# Reading an antibody interface with a SiaC family protein

We begin with an antibody Fv of 223 residues that has no settled way of sitting on its target: the prediction cannot place it with confidence. That target is a SiaC family regulatory phosphoprotein domain-containing protein from a Crocinitomicaceae bacterium.

Here is the target: MNEFSEPKIEKNETNGVISITGISMMEDAMDFYKPLKDWADDYLKSNNNLVIDFELNYFNSSSAKQFIQLISKLEEDEYEGKVIWKYPNDHIIMYDRGKELEAILDVPFEFVGT

And here is the starting design: VH: QVQLQESGPGLVKPSETLSLTCTVSGFSVSKYHLHWVRQAPGKGLEWLGVILRTGTTTYNTPFTSRLTISVDTSKNQFSLKLSSVTAADTAVYYCARLSFSDKTHWGQGTLVTVSS VL: EIVLTQSPDFQSVTPKEKVTITCRASQSVILILHWYQQKPDQSPKLLIKHADELISGIPSRFSGSGSGTDFTLTINSLEAEDAATYYCQQAYKLPITFGQGTKLEIK

Every structure and every effect on binding that we discuss is computed, not measured. HC and LC mark the antibody's heavy and light chains, each numbered sequentially rather than by an antibody scheme. Each step mutates the best design so far, which we call the incumbent.

## The heavy-chain loops

Given HC L52D, the variant is expected to fall short of the incumbent in binding the target. The mutation trades a hydrophobic side chain in CDR-H2 for a short, negatively charged one. Neither version docks reliably, so we have no contacts to explain the difference, and we keep the leucine.

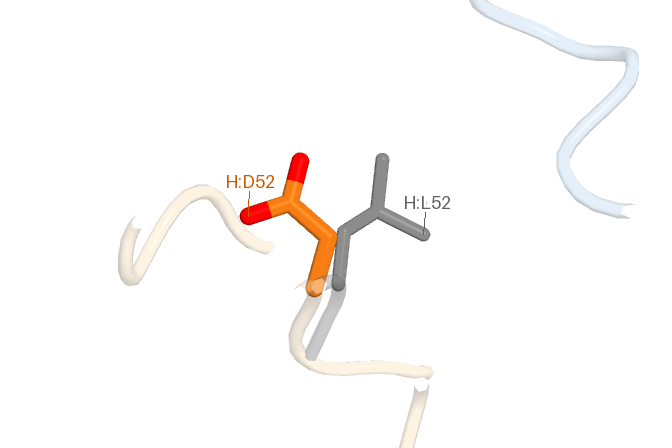
HC L52D, with the old binder laid onto the new pose, the old side chain gray and the new one orange; target residues, blue in close-ups, are too distant to be drawn here. Each close-up shows one of several predicted models, with close polar atoms joined by dashes; the text follows the consensus of the predictions, so the two can differ.

For HC H33L, in CDR-H1, predicted binding deteriorates relative to the incumbent. Leucine removes a ring that can donate and accept hydrogen bonds. That may matter, but with the placement uncertain before and after, we cannot point to a lost partner.

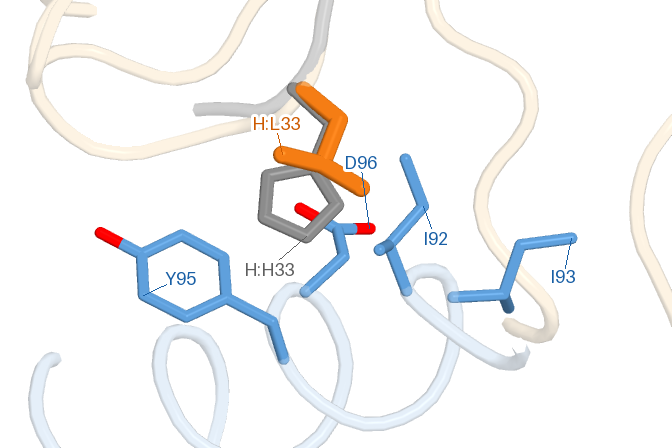
HC H33L, with the old binder laid onto the new pose, beside target I92, I93, Y95 and D96.

With HC R97H in place, the modelled antibody plausibly binds worse. Here, at the base of CDR-H3, a long positive side chain becomes a shorter, mostly neutral one. Again there is no trustworthy pose to interpret, and the starting design remains the incumbent.

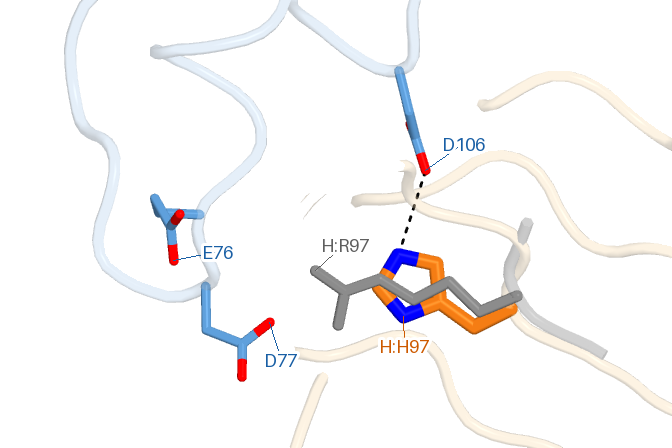
HC R97H with target E76, D77 and D106.

Given HC F100S, in the middle of CDR-H3, we expect the variant to surpass the incumbent by a wide margin. The antibody now takes up a well-defined position, with HC S100 hydrogen bonding to the backbone of target I104. A reasonable inference is that phenylalanine is too bulky for the loop to settle here, while a small polar side chain fits and gives the backbone a partner. We carry this mutation forward.

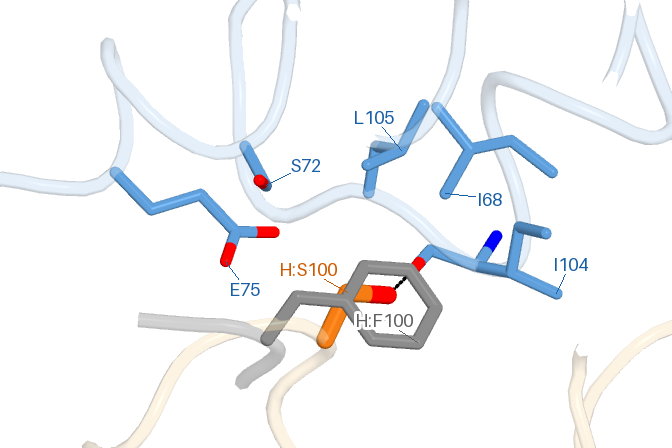
HC F100S among target I68, S72, E75, I104 and L105.

## Around target residues 100 to 106, and the flanks

Turning to LC K93Y, in CDR-L3, we see computed binding decline. The lysine only grazes target E100, and so does the tyrosine, so the contacts say little. Perhaps a positive charge is useful near that glutamate even without close contact.

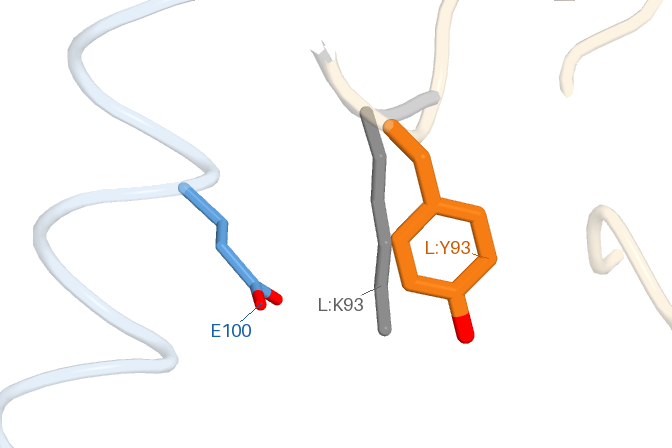
LC K93Y beside target E100.

With HC Y32D/LC I30S, which alters the first CDR of each chain, the antibody is predicted to bind far worse. In the incumbent, HC Y32 hydrogen bonds to target D77 and rests against target D106, while LC I30 leans on target S61. The variant has no dependable pose. An aspartate near those target aspartates probably brings repulsion, and serine offers less packing surface than isoleucine, but we cannot divide the blame.

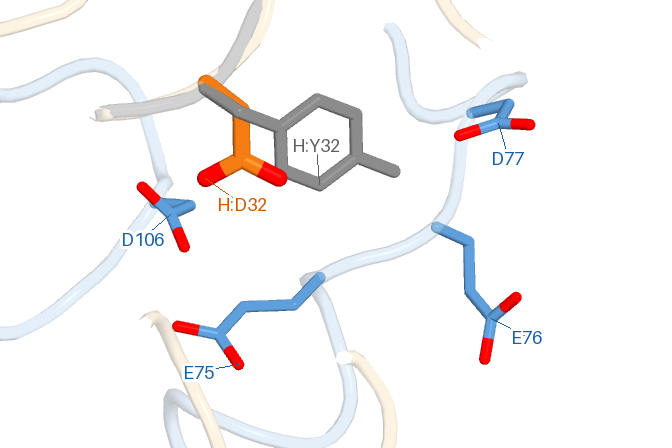
HC Y32D, with the variant laid onto the earlier pose, near target E75, E76, D77 and D106.

Given LC A91E, in CDR-L3, the variant is expected to trail the incumbent. Both alanine and glutamate make only glancing contact with target I104, which leaves the result unexplained. One possibility is the cost of bringing an unpaired charge next to a hydrophobic side chain.

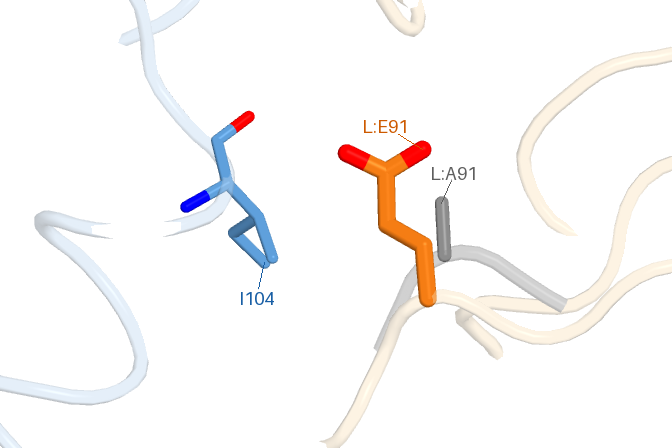
LC A91E beside target I104.

For HC H33K, predicted binding deteriorates sharply. This time we can see what the histidine does: it hydrogen bonds to the backbone of target E102 and L105 and lies against target D106, to which its own backbone also bonds. With lysine, the docking becomes uncertain. A flexible chain ending in an amine presumably cannot reproduce the geometry of a flat ring.

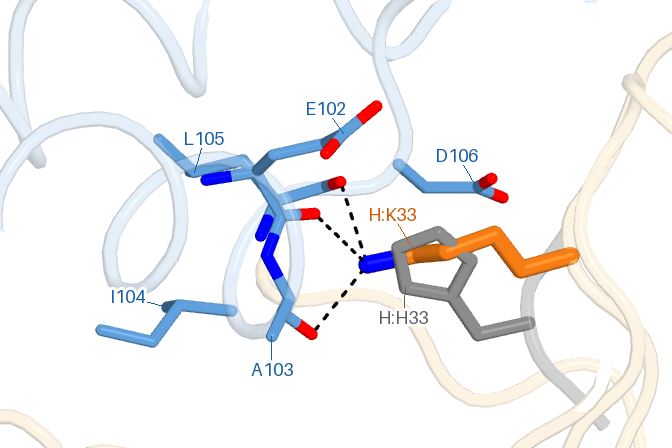
HC H33K along target E102, A103, I104, L105 and D106.

With HC R97W in place, the modelled antibody plausibly binds much worse. The arginine only brushes target D77, yet the tryptophan variant cannot be placed with confidence. So light a contact hardly explains so large a loss; the missing charge, the rigid bulk at the base of the loop, or both may be responsible.

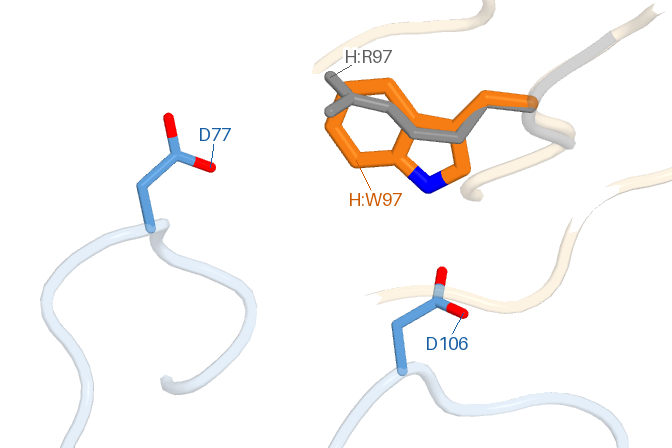
HC R97W, with the variant laid onto the earlier pose, near target D77 and D106.

Given HC H33R/HC S100R, we expect binding to fall far short of the incumbent's. Both original residues hydrogen bond to the target backbone, the histidine at E102 and L105 and the serine at I104, and with the arginines no reliable pose remains. Long side chains may crowd this close approach, although the step isolates neither mutation. The incumbent still carries only HC F100S.

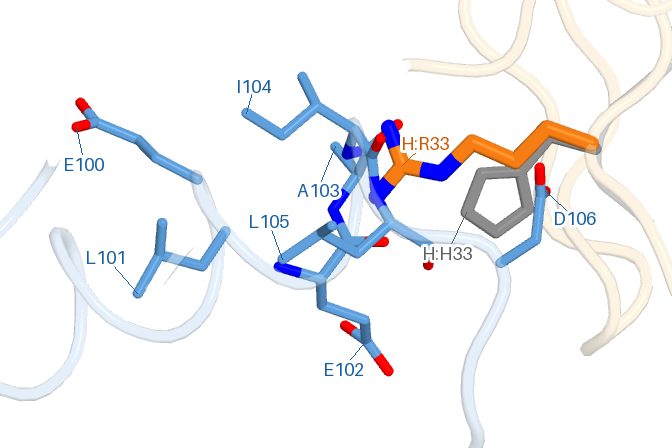
HC H33R, with the variant laid onto the earlier pose, along target residues E100 through D106.

## CDR-L1 and target K65

Moving to LC L31S, we find that predicted binding improves. The leucine sits against target K65; the serine keeps that contact and adds a hydrogen bond to the same residue. Lysine has a greasy stem and a charged tip, and a hydroxyl probably suits this spot because it can engage the tip. LC S31 joins HC S100 in the new incumbent.

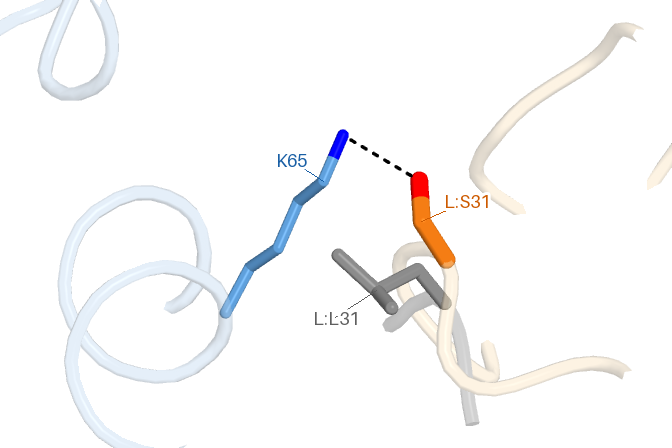
LC L31S beside target K65.

## The acidic loop and the backbone around target I104

With HC R97S in place, the antibody is predicted to bind far worse. In the current incumbent, the arginine forms a salt bridge with target D77, whereas serine makes no lasting contact with the target. Histidine, tryptophan and serine have now all lost to arginine, which suggests that this position needs both reach and positive charge.

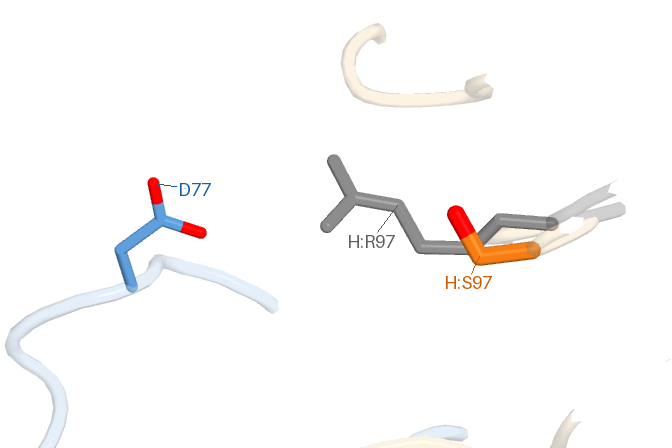
HC R97S with target D77.

Given HC S99K, in CDR-H3, the variant is expected to bind less well than the incumbent. The serine only skims target E75 and D106. Lysine lies against target E75 and hydrogen bonds to its backbone, and HC R53 gains a salt bridge with target D106. These richer contacts do not explain the loss. There may be a cost to confining a long, charged side chain here, and we keep the serine.

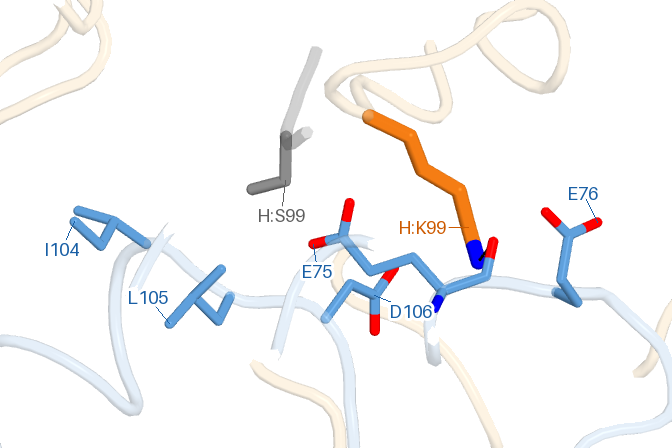
HC S99K among target E75, E76, I104, L105 and D106.

For HC S100N/LC L94Y, which alters the third CDR of each chain, computed binding improves. In the incumbent, HC S100 by now makes only faint contact with target S72, E75 and I104. Asparagine hydrogen bonds to the backbone of target I104, and its own backbone bonds to target S72. LC L94 rests on target A103; tyrosine keeps that packing, extends it to target I104 and hydrogen bonds to the backbone of target A103.

Elsewhere, HC H33 gains a hydrogen bond to the backbone of target A103, and LC I30 loses its contact with target S61. Both new side chains seem suited to reaching exposed backbone, but neither can take the credit alone. We carry them forward together.

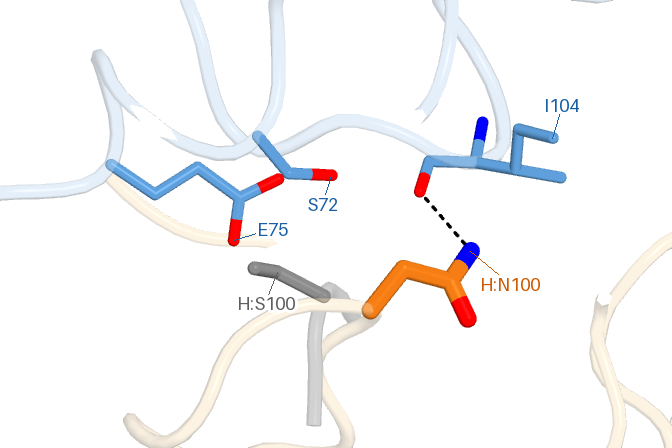
HC S100N with target S72, E75 and I104.

With HC H33R, now as a single mutation, the modelled antibody plausibly binds worse. The histidine's hydrogen bonds to the backbone of target E102, A103 and L105 give way to bonding with the backbone of target I104. Arginine keeps the contacts with target D106, adds a salt bridge to it, and lies along target I104 and L105. Meanwhile HC Y32 gains packing against target D77, and HC S101 loses its packing against target E75. We can infer that the new charge pair does not make up for the histidine's fit to the backbone.

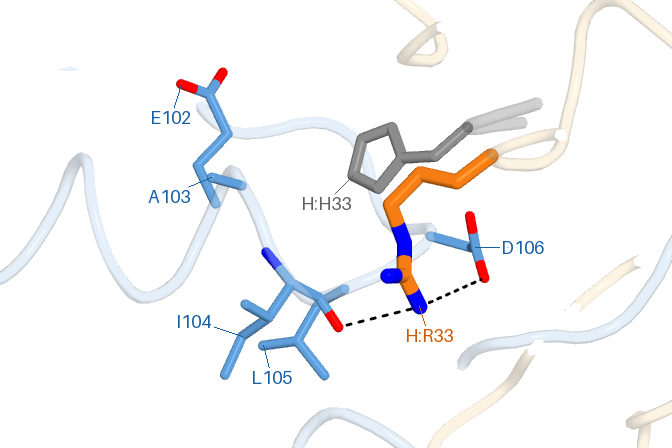
HC H33R along target E102, A103, I104, L105 and D106.

Given HC N100K/LC Y94W, the variant is expected to fall far below the incumbent in binding. We give up the amide that bonds to the backbone of target I104 and the phenol that bonds to the backbone of target A103, and the antibody no longer docks convincingly. Both replacements are larger and present their polar groups differently, so either could be the cause.

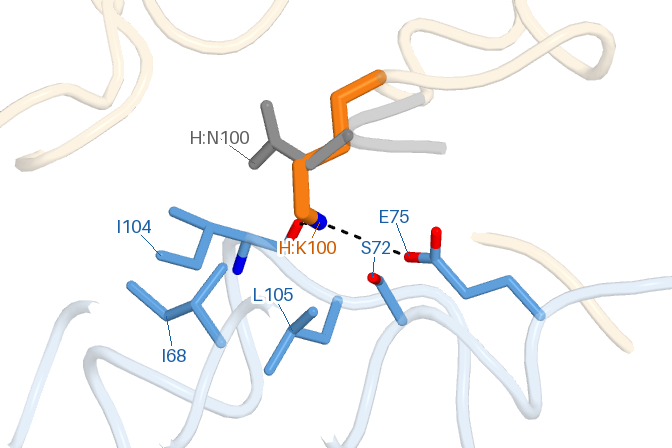
HC N100K among target I68, S72, E75, I104 and L105.

## The interface as a whole

The best design in the series differs from the start by HC F100N/LC L31S/LC L94Y. It is predicted to bind far better than the start, through a confidently modelled interface.

Here is its sequence: VH: QVQLQESGPGLVKPSETLSLTCTVSGFSVSKYHLHWVRQAPGKGLEWLGVILRTGTTTYNTPFTSRLTISVDTSKNQFSLKLSSVTAADTAVYYCARLSNSDKTHWGQGTLVTVSS VL: EIVLTQSPDFQSVTPKEKVTITCRASQSVISILHWYQQKPDQSPKLLIKHADELISGIPSRFSGSGSGTDFTLTINSLEAEDAATYYCQQAYKYPITFGQGTKLEIK

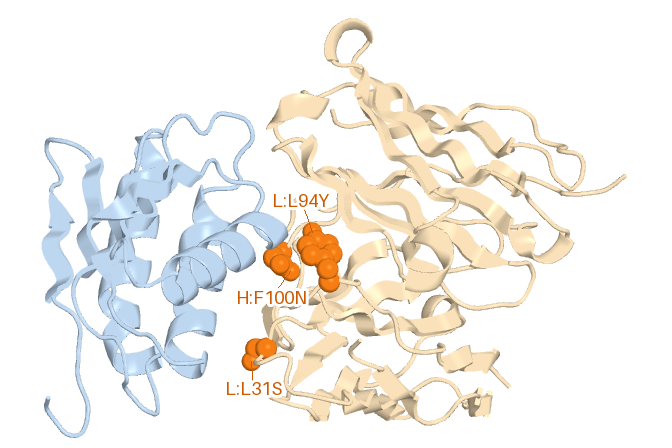
The whole final complex, with the target pale blue, the binder pale orange, and HC N100, LC S31 and LC Y94 as orange spheres.

So what does this target want? The predictions favor hydrogen-bond partners for the target backbone from E102 to L105: histidine at HC 33, a compact polar residue such as asparagine or serine at HC 100, and tyrosine at LC 94, which we have seen only alongside the asparagine. Around them, HC L52 rests on target A103, and HC R53 lies along target D106 to P108.

At the target's acidic loop, they favor tyrosine at HC 32 and arginine at HC 97 facing D77, with HC S99 and HC S101 bonding to E75 and HC K103 pairing with E76. On the target's helices, they favor serine at LC 31 against K65 and lysine at LC 93, which now forms a salt bridge with E100. LC I30 also touches target K65, and LC I32 and LC Y92 cover target I68, though several of these supporting positions are never varied.

The predictions disfavor bulky or long side chains at HC 100, every replacement tried for HC H33 or HC R97, and acids at HC 52, LC 91 and possibly HC 32. Nor do they reward simply adding positive charge near the target's acids, as HC 33 and HC 99 show. They favor charge where it fits, and neutral, well-placed polar groups along the target's backbone.